Biochemist: The site on this Pseudonocardia anti-sigma factor antagonist mixes an arginine-rich helix, glycine-rich loops, hydrophobic side chains and acidic strand residues. How does a nanobody satisfy such varied chemistry?

The target is MSSHPEPLHLDVGTEADGRPRVTVRGELSYITAPAVDEQLRALPGPGPGHGGADVVIDLAEVSFCDSSGLAALLSAHRRTSRRGGTVVLRSPQGPMRRILRLTGVEVLFEIEETHAADLDAAAGSQA

The starting nanobody is EVQLVESGGGVVQPGGSLRLSCVASRIIFSLRDMAWYRQTPGNQRDWLATILYDDTTEYADSVKGRFTVSRDNAKNTVYLQMNSLRPEDTALYYCRDTIHRYWGQGTLVTVSS

A model of the two together, with the target as the first chain:
Amino acid sequence: MSSHPEPLHLDVGTEADGRPRVTVRGELSYITAPAVDEQLRALPGPGPGHGGADVVIDLAEVSFCDSSGLAALLSAHRRTSRRGGTVVLRSPQGPMRRILRLTGVEVLFEIEETHAADLDAAAGSQA
Amino acid sequence: EVQLVESGGGVVQPGGSLRLSCVASRIIFSLRDMAWYRQTPGNQRDWLATILYDDTTEYADSVKGRFTVSRDNAKNTVYLQMNSLRPEDTALYYCRDTIHRYWGQGTLVTVSS
């Protein structure tokens, strides 16, 4: 394959409310999806104090997604759903939002936009 | 909007049983994975059990063997049968679908003599 994807960067963190977060930067493609899937499988499952095993996947810096990338997200959904939790997709960009809609996959996720920026904009406009 | 209404809670002695119900509306229930949680004051909600759209079930270790989740798609209802109840099972019990960010008021279960 002659494709030249951007380097994949994964960052694992925790939201203020305790939910695990994986931040994906670059391309979510057949080349990179196995690494993303592996990281998502390594996240902690539900248990005392975990708040229902929800998982945040930050997609704000994902520039490309193909069917293998979608399959990694769907696999995360099914794993998380078995444990009673929701996969939250944060800030998918326009092309990714379009492919999620066209495939019908968006109904399986909670999609969250740039939440803090929206709140800051509303508060700062007329405080 | 999706509505989830829990019921069936009450006061029961240790060793007793209760059956909780959760009626869901405004969703295609037969396509949803449903879960039960419980919460004590000051703590996060703890996951207990899940029933998938295909009736596959999963349980937390703390309730495995004592609790059984089931569903009736004709009634848009998910159930939690709780047996061998213990004082530590006292909590507010909630149901949830896997993409639903909405929690109902829950149903209170109190296990005491």
């Amino acid at each position: 394959m002659s494709s030249h994807p951007e380097p994949l960067h994964l960052d694992v963190g925790t939201e203020a409310d305790g939910r695990p977060r994986v931040t994906v930067r670059g391309e979510l493609s057949y080349i990179t999806a196995p690494a993303v899937d592996e990281q998502l499988r390594a996240l902690p499952g539900p248990g005392p104090g975990h708040g229902g095993a929800d998982v945040v996947i930050d997609l704000a810096e994902v520039s490309f997604c193909d069917s293998s990338g979608l399959a990694a997200l769907l696999s995360a959904h099914r794993r998380t759903s078995r444990r009673g939790g929701t996969v939250v997709l944060r800030s998918p960009q326009g092309p990714m939002r379009r492919i999620l809609r066209l495939t019908g996959v968006e109904v399986l996720f909670e999609i969250e936009e740039t939440h803090a920026a929206d709140l800051d904009a509303a508060a700062g406009s007329q405080a | 909007e999706v509505q989830l209404v829990e019921s069936g809670g009450g006061v029961v002695q240790p060793g007793g049983s209760l059956r909780l119900s959760c009626v869901a509306s405004r969703i295609i229930f037969s396509l949803r994975d449903m879960a039960w949680y419980r919460q004590t004051p000051g703590n996060q909600r703890d996951w207990l059990a899940t029933i998938l759209y295909d009736d596959t079930t999963e349980y937390a270790d703390s309730v495995k063997g004592r609790f059984t989740v089931s569903r009736d798609n004709a009634k848009n209802t998910v159930y939690l049968q709780m047996n061998s109840l213990r004082p530590e099972d006292t909590a507010l019990y909630y149901c949830r679908d896997t993409i639903h960010r909405y929690w109902g008021q829950g149903t209170l279960v109190t296990v005491s003599s």

Structural biologist: All the structures and binding changes here come from computation, not measurement. Numbering runs sequentially along each chain, with no antibody scheme.

Biochemist: What about the nanobody substitutions A35->L in CDR1, with L52->F and E58->S in CDR2?

Structural biologist: Computed binding drops sharply. Originally A35 grazes the target's G84, L52 rests against its S81 and R82, and E58 forms a salt bridge with R82. The variant has no reliable pose, and the three effects cannot be separated.

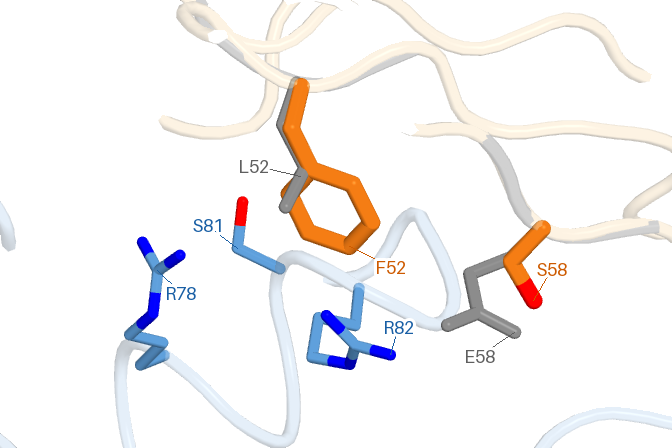
L52->F and E58->S overlaid on the template's pose near target R78, S81 and R82, with old side chains gray, new ones orange and target residues blue. In every panel, a dashed line is a polar contact in that particular model; the text follows the consensus of the predictions, so the two can differ.

Biochemist: And L52->F with H100->F in CDR3?

Structural biologist: The modelled interaction gets much weaker, and its geometry is uncertain. H100 has no lasting target contact, so suspicion falls on the ring replacing leucine against the helix.

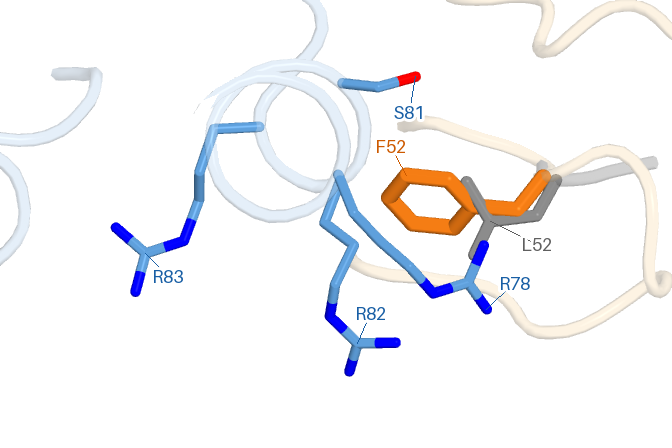
L52->F overlaid on the template's pose near target R78, S81, R82 and R83.

Biochemist: L52->I with I99->T in CDR3?

Structural biologist: Computed binding falls a long way, with no dependable placement. Isoleucine branches closer to the backbone than leucine, while threonine adds polarity where I99 meets the target's L108 and F109. Either could matter.

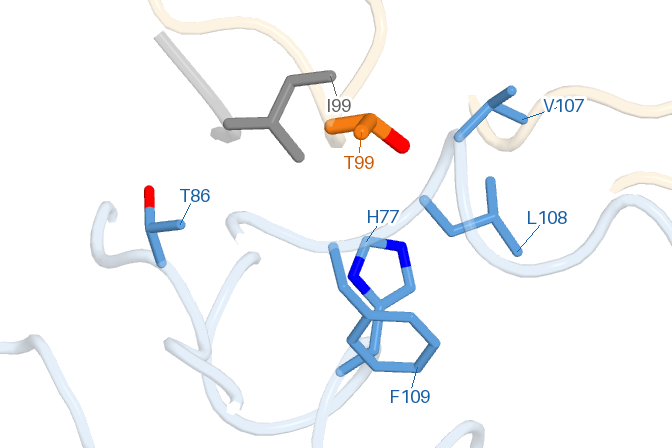
I99->T near target H77, T86, V107, L108 and F109.

Biochemist: R96->H alone, in CDR3?

Structural biologist: That greatly weakens the modelled interaction and leaves the pose unresolved. R96 makes a salt bridge to the target's D54 and a hydrogen bond to its T86. Histidine, shorter and mostly neutral, probably cannot supply both.

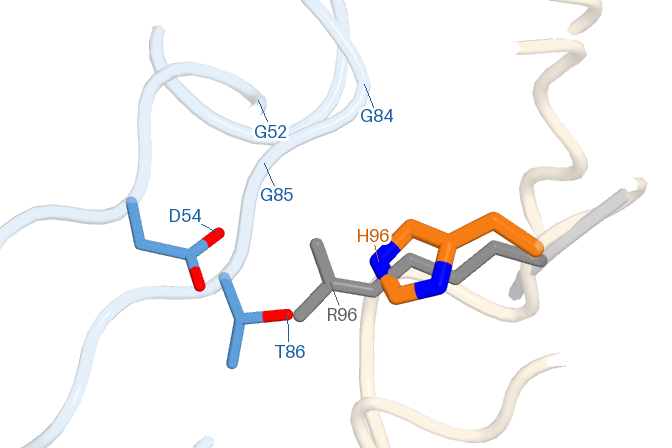
R96->H overlaid on the template's pose near target D54, G84 and T86.

Biochemist: D33->G in CDR1, with E58->D?

Structural biologist: Computed binding is essentially unchanged, so the template stays. Glycine gives up a hydrogen bond to the target's S81, while the shorter acid still pairs with R82. The nanobody's T56 gains a hydrogen bond to target R78, and its D46 loses one to target G49, so the changes may cancel.

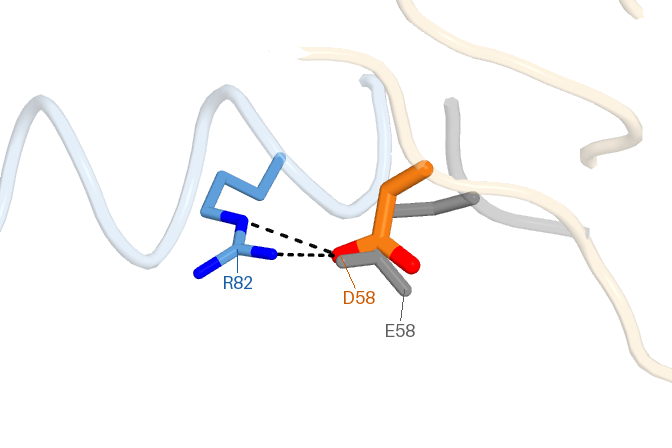
E58->D beside target R82.

Biochemist: L52->Y and Y53->P in CDR2, plus T98->N in CDR3?

Structural biologist: The modelled interaction is far weaker, with no trustworthy pose. Y53 only brushes the target's R78, but proline restricts the backbone, tyrosine enlarges position 52, and T98 normally hydrogen-bonds to target S81 and T86. No single cause can be assigned.

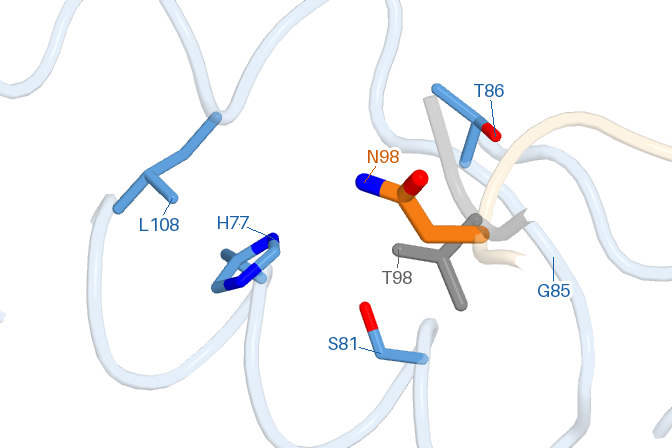
T98->N near target H77, S81, G85, T86 and L108.

Biochemist: What does I99->S do?

Structural biologist: Computed binding goes up greatly, and this variant becomes the template. Serine still touches the target's L108 but leaves F109, and the nanobody's H100 gains a backbone hydrogen bond to target T86. A smaller side chain may let CDR3 settle against that strand. That apparently outweighs losing the contacts of nanobody Y37 with target G52 and nanobody D54 with target R78.

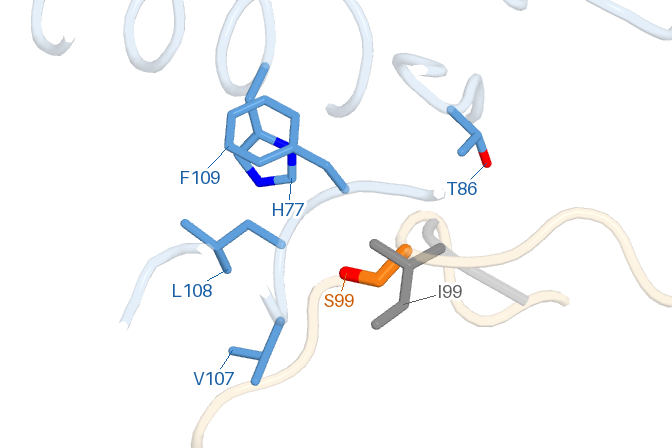
I99->S near target H77, T86, V107, L108 and F109.

Biochemist: Now L52->F by itself?

Structural biologist: Down goes computed binding, steeply, and no clear pose emerges. In this template, L52 lies against the target's R82, where a broad, rigid ring may not fit. This substitution could explain both earlier losses that included it.

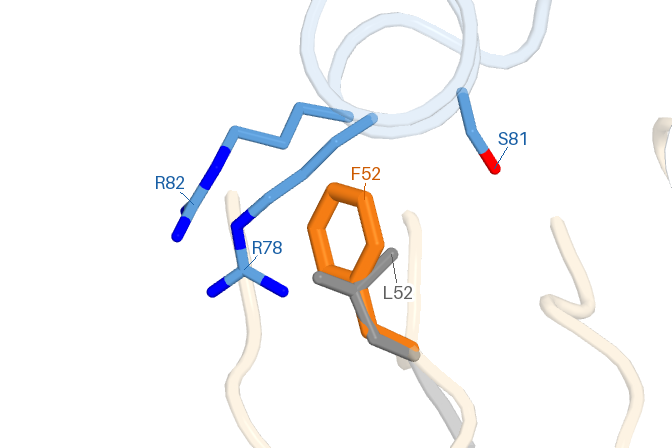
L52->F overlaid on the template's pose near target R78, S81 and R82.

Biochemist: R101->P and Y102->D, at the end of CDR3?

Structural biologist: The modelled interaction weakens drastically, and the placement becomes doubtful. Although close to the target's positive R19, R101 lies along its T86 and V88 and pairs with E112. Proline removes that charge, while Y102, which makes no consistent contact, becomes an acid near an acidic strand. Either may be costly.

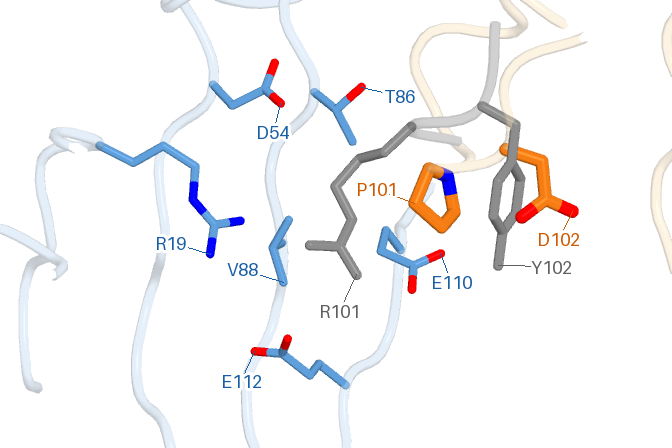
R101->P and Y102->D near target R19, T86, V88, E110 and E112.

Biochemist: S99->R?

Structural biologist: There is a large fall in computed binding. Arginine still touches the target's L108, and nanobody W47 gains contact with target G84. However, H100 loses its backbone bond to target T86, and R101 leaves target V88. Bulk at position 99 plausibly pushes CDR3 off the strand.

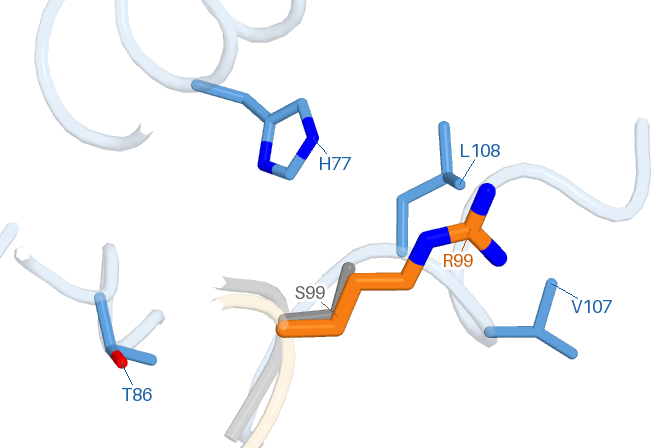
S99->R near target H77, T86, V107 and L108.

Biochemist: D54->W in the nanobody's CDR2, with R96->A?

Structural biologist: The modelled interaction becomes much weaker, without a credible pose. The nanobody's D54 only skims target R78, whereas R96 bonds to the target's D54, T86 and G84 backbone. Losing arginine is the likelier cause, given the histidine result, though tryptophan may contribute.

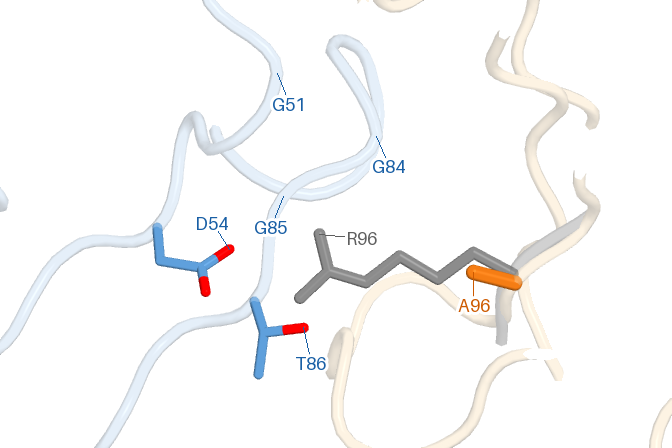
R96->A overlaid on the template's pose near target D54, G84 and T86.

Biochemist: R32->E in CDR1?

Structural biologist: Computed binding goes down heavily, and the pose is uncertain. R32 makes only glancing contact with the target's V107, so the contacts do not explain this cost of reversing the charge.

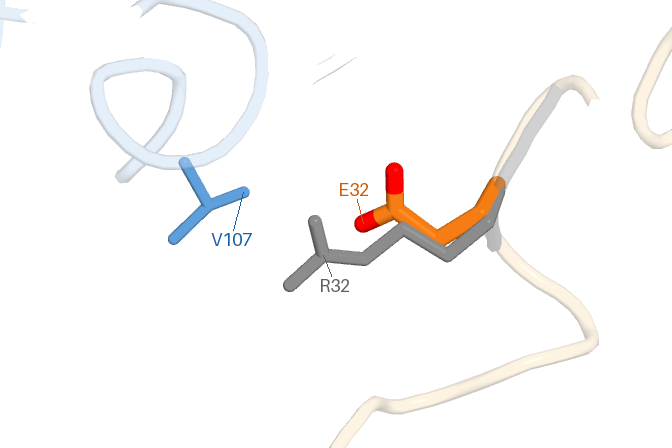
R32->E overlaid on the template's pose near target V107.

Biochemist: L52->D?

Structural biologist: It makes the modelled interaction far weaker, with no settled pose. An acid beside the target's R82 looks complementary, but it removes leucine's nonpolar surface. Since every variant changing this position fares poorly, both shape and hydrophobicity probably matter.

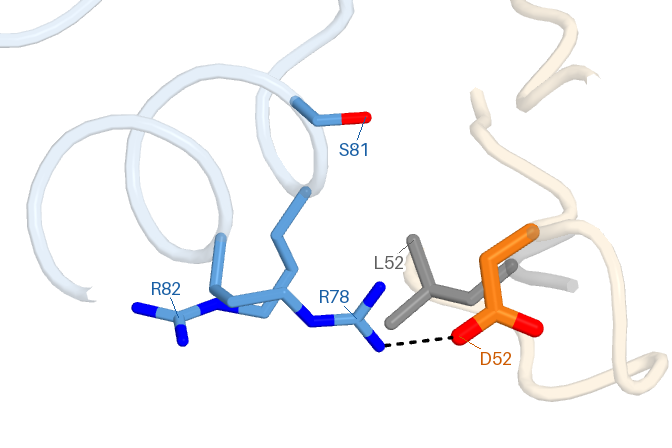
L52->D near target R78, S81 and R82.

Biochemist: D33->S, A35->L and E58->S together?

Structural biologist: Computed binding goes up, giving a new template with a shifted pose. Position 33 switches its hydrogen bond from the target's S81 to H77. L35 covers target G84, whose lack of a side chain leaves room. S58 trades the salt bridge with target R82 for a hydrogen bond to its backbone. The nanobody's W47 gains contact with R82 and G84, while its T50 moves from R82 to S81. No substitution earns the credit alone, but L35 and S58 are evidently acceptable here, with L52 intact.

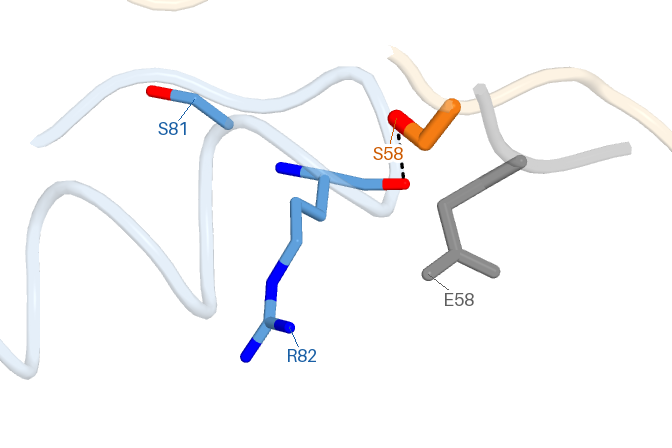
E58->S beside target S81 and R82.

Biochemist: T98->N on its own?

Structural biologist: The modelled interaction weakens greatly. Threonine sits against the target's H77 and T86 and hydrogen-bonds to the L108 backbone. Asparagine instead bonds to target S81, T86 and the G85 backbone. Those bonds apparently cannot replace the close fit of a small, branched side chain.

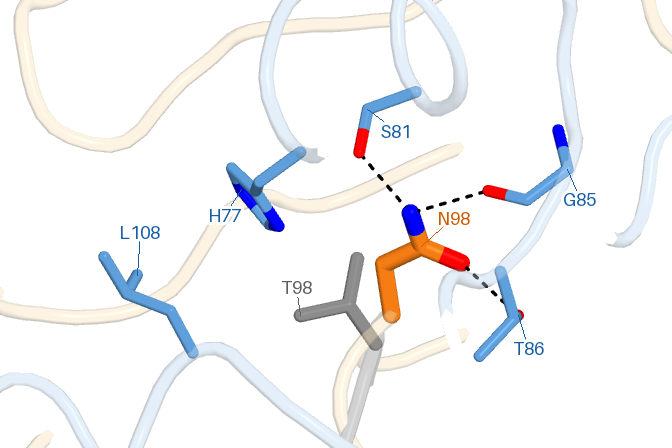
T98->N near target H77, S81, G85, T86 and L108.

Biochemist: S33->T, with T56->D in CDR2?

Structural biologist: The modelled interaction gets stronger, and both are kept. T33 retains the hydrogen bond to the target's H77 and adds packing, presumably through its methyl group. Position 56, previously without a stable contact, now forms salt bridges with target R78 and R82. The nanobody's D54 also pairs with R78 again, and its T57 gains a backbone hydrogen bond to R82. Both substitutions look useful, but neither is isolated.

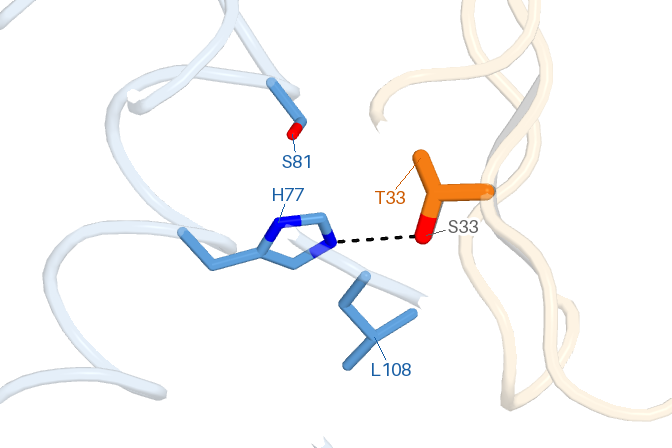
S33->T near target H77, S81 and L108.

Biochemist: Which design comes out best overall?

Structural biologist: That last one, carrying D33->T, A35->L, T56->D, E58->S and I99->S. Its computed binding is far above the start, and its interface is predicted with confidence.

Its sequence is EVQLVESGGGVVQPGGSLRLSCVASRIIFSLRTMLWYRQTPGNQRDWLATILYDDDTSYADSVKGRFTVSRDNAKNTVYLQMNSLRPEDTALYYCRDTSHRYWGQGTLVTVSS

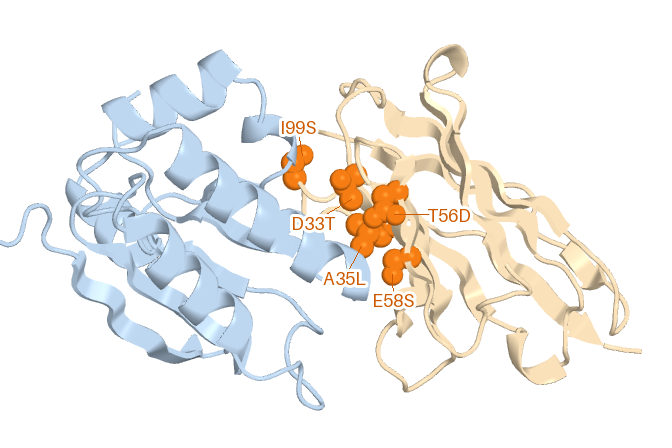
The final complex, with the target pale blue, the nanobody pale orange and side chains differing from the start as orange spheres.

Biochemist: So what does this target want from a binder?

Structural biologist: Along the target's helix, the predictions favor acids at nanobody positions 54 and 56 facing R78 and R82, with leucine between them at 52. Small hydroxyl side chains suit 33 and 58, and L35 and W47 cover target G84, although support for 33, 35, 56 and 58 comes only from combined substitutions. In CDR3, they favor arginine at 96 reaching target T86, threonine at 98 against H77 and T86, serine at 99 beside L108 and F109, and probably arginine at 101 for E110 and E112. They argue against a ring or an acid at 52, shortening R96, asparagine at 98, bulk at 99 and reversing the charge of R32.